# Fitting a helical minibinder to an LprI-like protein

The target is an Alkalimonas protein containing a lysozyme inhibitor LprI-like N-terminal domain; the sequence here may be one domain of it. Its site is mostly helical, mixing hydrophobic and aromatic side chains with polar and charged ones.

Target sequence: MIFSLTLLAVSLHTAAIEELCPWPESGSQQQRYHQQLSCYDRELVKARRSLAQWEQHHTFVLQQHSQRTGRPAAFNSFKSAQETFAQLKEQHCRWQYQLQLPDVQQGAAYYKRCQLQLIKQRTEQLESLAAR

The starting binder, 69 residues long: DDEIDEQIEFLEALLDFLQDLLEAIEDESSDDDDDDDSEDIEEEISALKSAIDKISEAIYELEKKRDNQ

Predicted structure:
């Protein structure tokens, strides 16, 4: 039963991450955690690179706007927004890790999945804004 | 044994993660403010350090076991 009504866009992002790095079907529990954490790490490298590319894109566009108009406010607000996003991401994913303690293996998995989800969501937002 | 090497690799990855998390928390608590609620932060830091120590000991024992073969 895959076709649920499209209720919320946010839940689609969560499902995509779980399909990208699913819990392995075989192996010991330690082997399964190792495979899942390795998958998250590989996907995090790609997701961080993509976010950085879109941040650079908006930085360039907003610097040109500042030079053209003499008004740096939009550029400064974008920089502050991305700094705030980085702080929110770290703190939000930290308490998800803390909830799993003393299970450090599951904590690491929850933390990394949280990081990946937030980075991909932010990247999509920046990409959508550039298409305008 | 190759199984010991796999166990060491996993524990080292977990250790790296915990060490990075500890550094992030310590940087936040020392840079921002003098009068935050340090007891809650200290408990979290102590728990992370204990987990790091236990994993470090496990790695050491596995490396010793491997080297004595």

At the outset, the binder's first helix lays Phe10, Leu14, Phe17, Leu18, Leu21 and Ile25 along the target. Its Glu28 forms a salt bridge with target Arg94, while Glu44, on the second helix, hydrogen-bonds to target Gln98. All structures and binding outcomes here come from computation, not experiment.

Each step makes one or two replacements in the incumbent, the best binder so far, and is judged against it.

## Along the length of the site

Are valine in place of Leu21 and tyrosine in place of Glu44 predicted to improve on the incumbent? No, they are a step backward. Leu21 rests on target Tyr97 and Glu44 bonds to target Gln98, whereas the variant has no reliable docked position. Shorter hydrophobic reach or the loss of an acidic partner could be responsible, but the step cannot separate them.

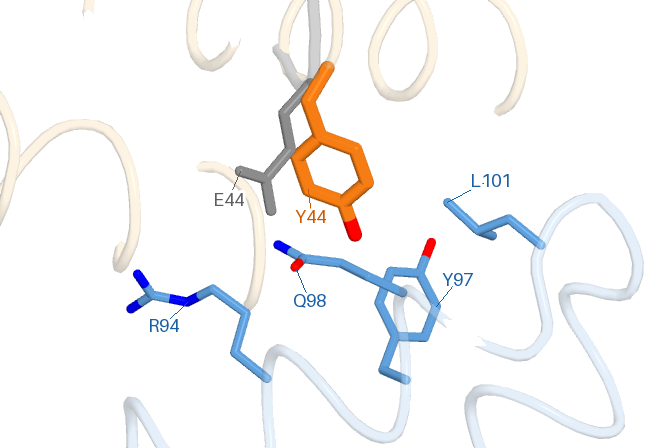
Tyrosine in place of Glu44, overlaid on the earlier pose near Arg94, Tyr97, Gln98 and Leu101, with the old side chain gray, the new one orange and target residues blue. These views use one predicted model apiece and draw its polar contacts as dashes; the text counts only contacts that most of the models share.

Would lysine in place of Glu6, on the first helix, hurt how the binder sticks? Yes, it is predicted to hurt. Glu6 only grazes target Gln31, yet reversing its charge leaves the binder's placement uncertain. So light a contact does not explain the loss.

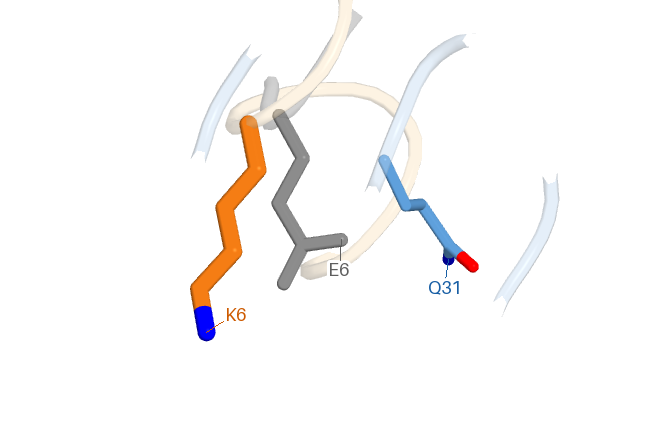
Lysine in place of Glu6, beside target Gln31.

What does isoleucine in place of Leu14 do to recognition of the target? Predicted recognition suffers. Leu14 sits against target Val104 and Gln105, and no dependable pose emerges with isoleucine. The two side chains are the same size, so branching nearer the backbone may fit this spot, or the helix, less well.

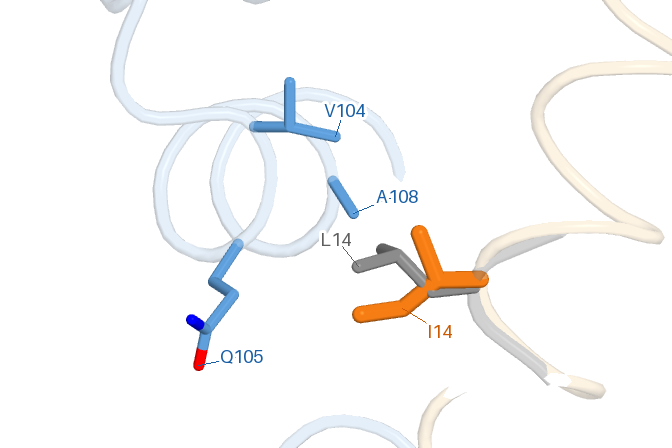
Isoleucine in place of Leu14, overlaid on the earlier pose near Val104, Gln105 and Ala108.

How does tyrosine in place of Ala13 affect the computed favourability of binding? It rises sharply, and this variant becomes the incumbent. Ala13, on the first helix, has no lasting contact with the target. Tyrosine reaches target Leu37, Asp41 and Lys112 and hydrogen-bonds to the latter two, while binder Phe10 also gains Leu37. A ring tipped with a hydroxyl seems well suited to a patch that is part hydrophobic and part charged.

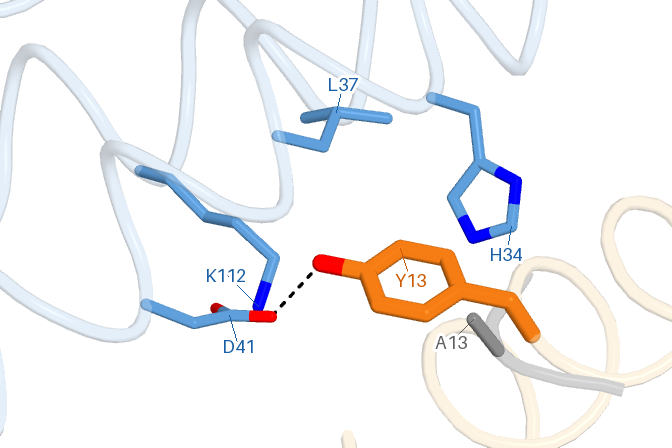
Tyrosine in place of Ala13, with target His34, Leu37, Asp41 and Lys112.

Is aspartate in place of Glu44 an upgrade? No, it is a predicted downgrade. In this incumbent, Glu44 makes both a salt bridge with target Arg94 and a hydrogen bond to Gln98. Aspartate keeps the charge but is one carbon shorter and merely brushes Gln98, suggesting that it falls short of its partners in this pose.

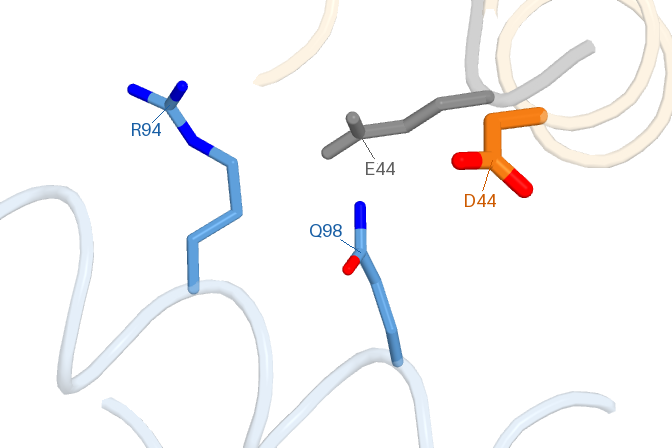
Aspartate in place of Glu44, near target Arg94 and Gln98.

## The first helix, against His34 and Tyr97 of the target

Are glutamine in place of Glu6 and glutamine in place of Phe10 a gain or a loss together? They are a large predicted loss. Glu6 now hydrogen-bonds to target Gln31, and Phe10 nestles among target Gln30, Tyr33, His34, Leu37 and Gln105. The variant cannot be placed with confidence, and this step alone does not say which replacement matters.

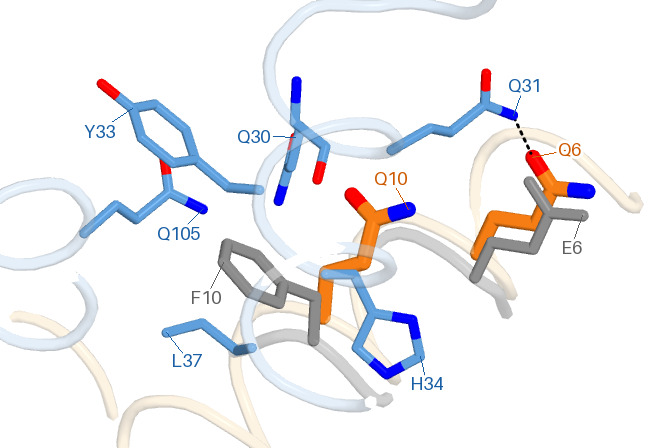
Glutamine in place of both Phe10 and Glu6, with target Gln30, Gln31, Tyr33, His34, Leu37 and Gln105.

Is glutamine in place of Phe10, by itself, expected to improve on the incumbent? No, it falls far behind, again without a trustworthy pose. This replacement is therefore enough for a large loss even with Glu6 intact. A flexible amide is probably a poor substitute for a flat hydrophobic ring against the target's Tyr33, His34 and Leu37.

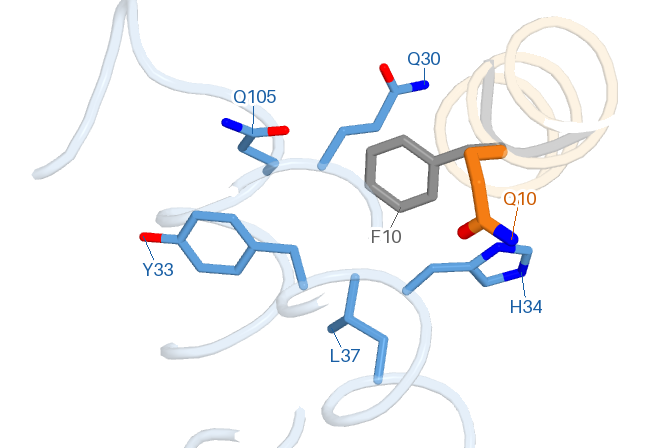
Glutamine in place of Phe10, overlaid on the earlier pose among Gln30, Tyr33, His34, Leu37 and Gln105.

Would isoleucine in place of Phe17 weaken the binder's hold? Yes, it is predicted to hurt badly. Phe17 spans target Tyr97, Ala108, Tyr111 and Lys112, of which isoleucine retains only Tyr97. Elsewhere, binder Glu6 and Glu44 lose their hydrogen bonds and Leu48 leaves Tyr97, although Ile55 meets target Val104. The smaller side chain apparently underfills the space and lets the binder shift.

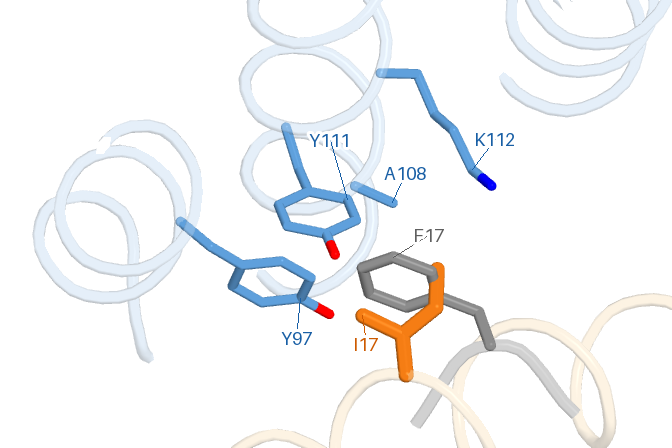
Isoleucine in place of Phe17, with target Tyr97, Ala108, Tyr111 and Lys112.

How does recognition respond to aspartate in place of Gln7 with isoleucine in place of Phe10? It suffers greatly in the prediction. Position 7 loses a faint contact with target Gln30. Isoleucine lies against target Gln30, Gln31 and His34, giving up Tyr33, Leu37 and Gln105, while binder Glu6 leans on Gln31. Hydrophobicity without the ring's breadth may be insufficient, though the aspartate could share responsibility.

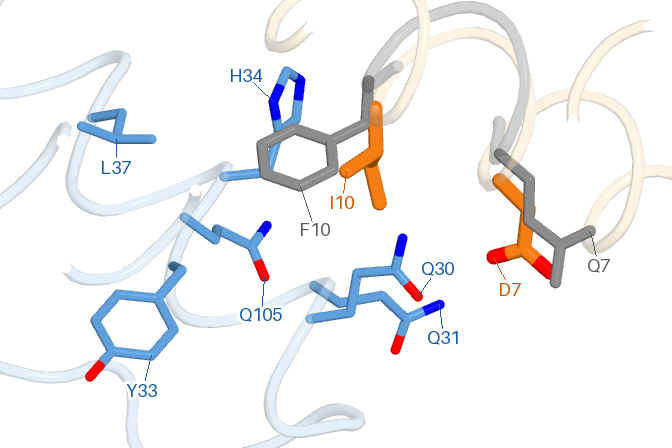
Isoleucine in place of Phe10 and aspartate in place of Gln7, with target Gln30, Gln31, Tyr33, His34, Leu37 and Gln105.

What do serine in place of Phe10 and tyrosine in place of Leu48 do to the modelled favourability of binding? It drops steeply, and no convincing complex forms. Serine is too small to cover the ring's patch, and the second helix's Leu48, which rests on target Tyr97, becomes bulkier. The result fits the other losses of Phe10, but neither replacement is isolated.

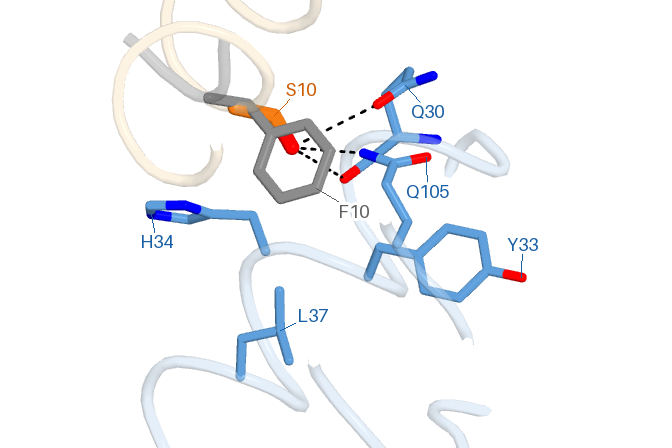
Serine in place of Phe10, with target Gln30, Tyr33, His34, Leu37 and Gln105.

## The target's Val104 and Arg94 surfaces

Is tyrosine in place of Ile55 an upgrade? Yes, it is a predicted upgrade and becomes the incumbent, with Tyr13 retained. Ile55, on the second helix, makes no consistent target contact, whereas tyrosine settles against target Val104. Its longer reach plausibly lets it cover more hydrophobic surface.

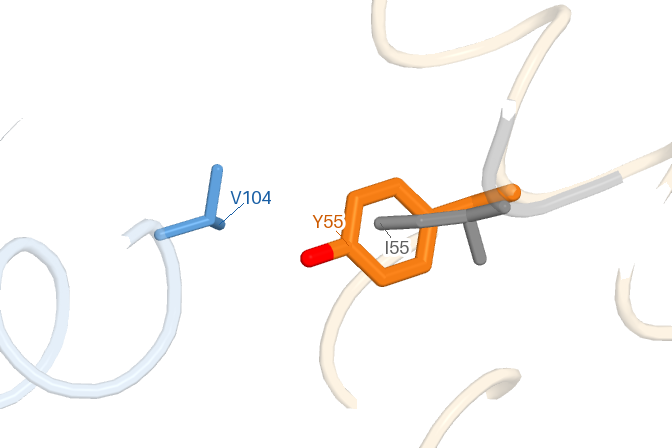
Tyrosine in place of Ile55, beside target Val104.

Do alanine in place of Ile25 and histidine in place of Ala51 amount to a gain or a loss? They are a predicted gain, and both pass into the new incumbent. Position 25 goes from resting on target Arg94 to skimming it. Position 51, previously out of contact, lightly meets target Tyr97, Leu101 and Val104. Binder Ala24 also reaches target Glu90, and Glu6 gains a backbone-mediated hydrogen bond with target Gln30. The binder may be seating itself better, but neither replacement can take the credit alone.

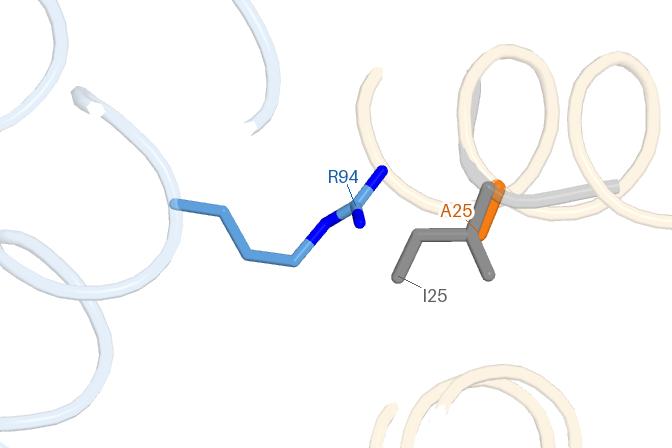
Alanine in place of Ile25, near target Arg94.

## Around target His34, the second helix and the binder's tip

On this incumbent, is glutamine in place of Phe10 predicted to be an improvement? No, it is a long way backward. Phe10 still occupies the patch around target Tyr33, His34 and Leu37, and with glutamine the docking again becomes uncertain. The gains elsewhere do not seem to make the ring dispensable.

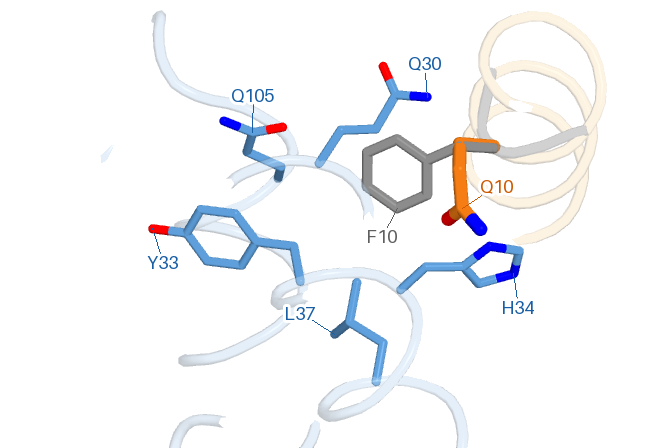
Glutamine in place of Phe10, superimposed on the earlier pose with Gln30, Tyr33, His34, Leu37 and Gln105.

Would aspartate in place of Glu9, on the first helix, hurt binding? No real effect is predicted, so the incumbent stays. Glu9 lies against target His34, which the shorter aspartate only grazes. That contact probably contributes little.

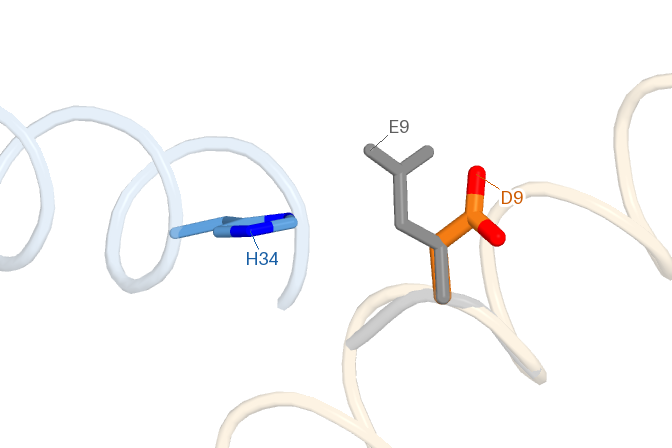
Aspartate in place of Glu9, beside target His34.

What happens to recognition when aspartate in place of Glu9 accompanies phenylalanine in place of Leu48? Predicted recognition is essentially the same, and neither is kept. The contact with target His34 thins again, while phenylalanine adds target Arg94 to leucine's contact with Tyr97. Binder His51 settles on target Leu101, and Glu44 trades its Gln98 hydrogen bond for an Arg94 salt bridge. These shifts may offset one another.

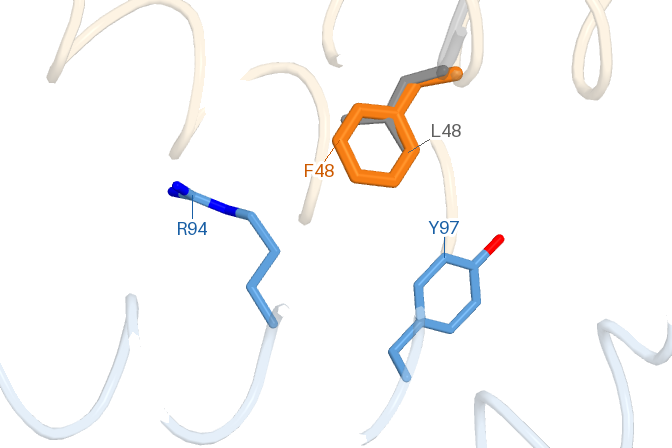
Phenylalanine in place of Leu48, with target Arg94 and Tyr97.

How does phenylalanine in place of Leu48 alone affect the computed favourability of binding? It is about unchanged, and leucine stays. Either side chain rests on target Tyr97. Binder Glu44 makes the same trade, His51 again meets target Leu101, and Glu28 presses against target Gln91. Leucine appears to supply enough hydrophobic surface already.

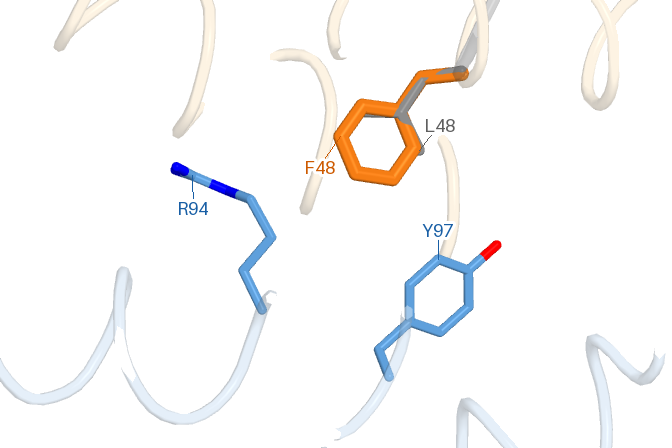
Phenylalanine as the sole replacement for Leu48, near target Arg94 and Tyr97.

Is aspartate in place of Glu44 an upgrade in this setting? No, it is predicted to be a sideways move and is not adopted. Here Glu44 lies against target Arg94 and Gln98 and hydrogen-bonds to Gln98, with no salt bridge to lose. Aspartate keeps that hydrogen bond, and binder His51 closes on target Val104. Earlier, the same replacement cost both polar links, which may explain the different outcomes.

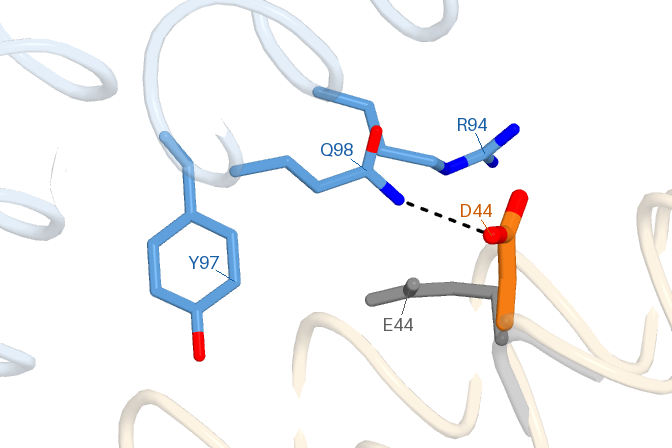
Aspartate in place of Glu44, with target Arg94, Tyr97 and Gln98.

Is asparagine in place of Asp1 a gain or a loss? Seemingly neither: the prediction is a wash, and the incumbent stands. This residue sits in the loop at the binder's tip, where neither side chain holds any contact with the target.

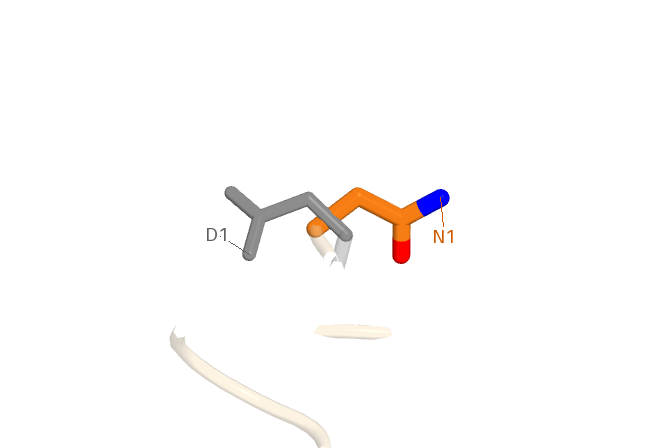
Asparagine in place of Asp1, with no target residue close enough to draw.

## What this target wants

The best design carries Tyr13, Ala25, His51 and Tyr55. It is predicted to bind far better than the start, with a confidently modelled interface.

Its sequence: DDEIDEQIEFLEYLLDFLQDLLEAAEDESSDDDDDDDSEDIEEEISALKSHIDKYSEAIYELEKKRDNQ

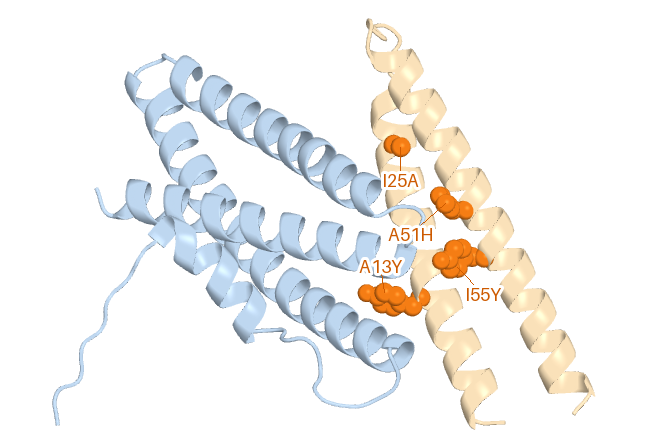
The final complex, with the target pale blue, the binder pale orange and side chains that differ from the start as orange spheres.

The predictions favor three aromatic residues on the binder's first helix. Phe10 covers the patch around target Tyr33, His34 and Leu37, and Phe17 spans target Tyr97, Ala108, Tyr111 and Lys112. Between them, Tyr13 brings a ring and a hydroxyl, which in the final model give packing on target His34 and Leu37 and hydrogen bonds to Asp41 and the Leu37 backbone.

Around this core, they favor leucine over isoleucine at 14, tyrosine at 55 against target Val104, and Ala25 with His51 as a pair. Position 48 accepts leucine or phenylalanine against target Tyr97. Glutamate is the safer choice at 44, near target Arg94 and Gln98, since aspartate matches it in only one setting. Leu18, Leu21 and Glu28 also line the interface, though none is varied alone, while positions 1 and 9 tolerate the conservative changes tried.

The predictions argue against lysine at 6, against valine at 21 combined with tyrosine at 44, and most strongly against giving up the ring at 10 or 17.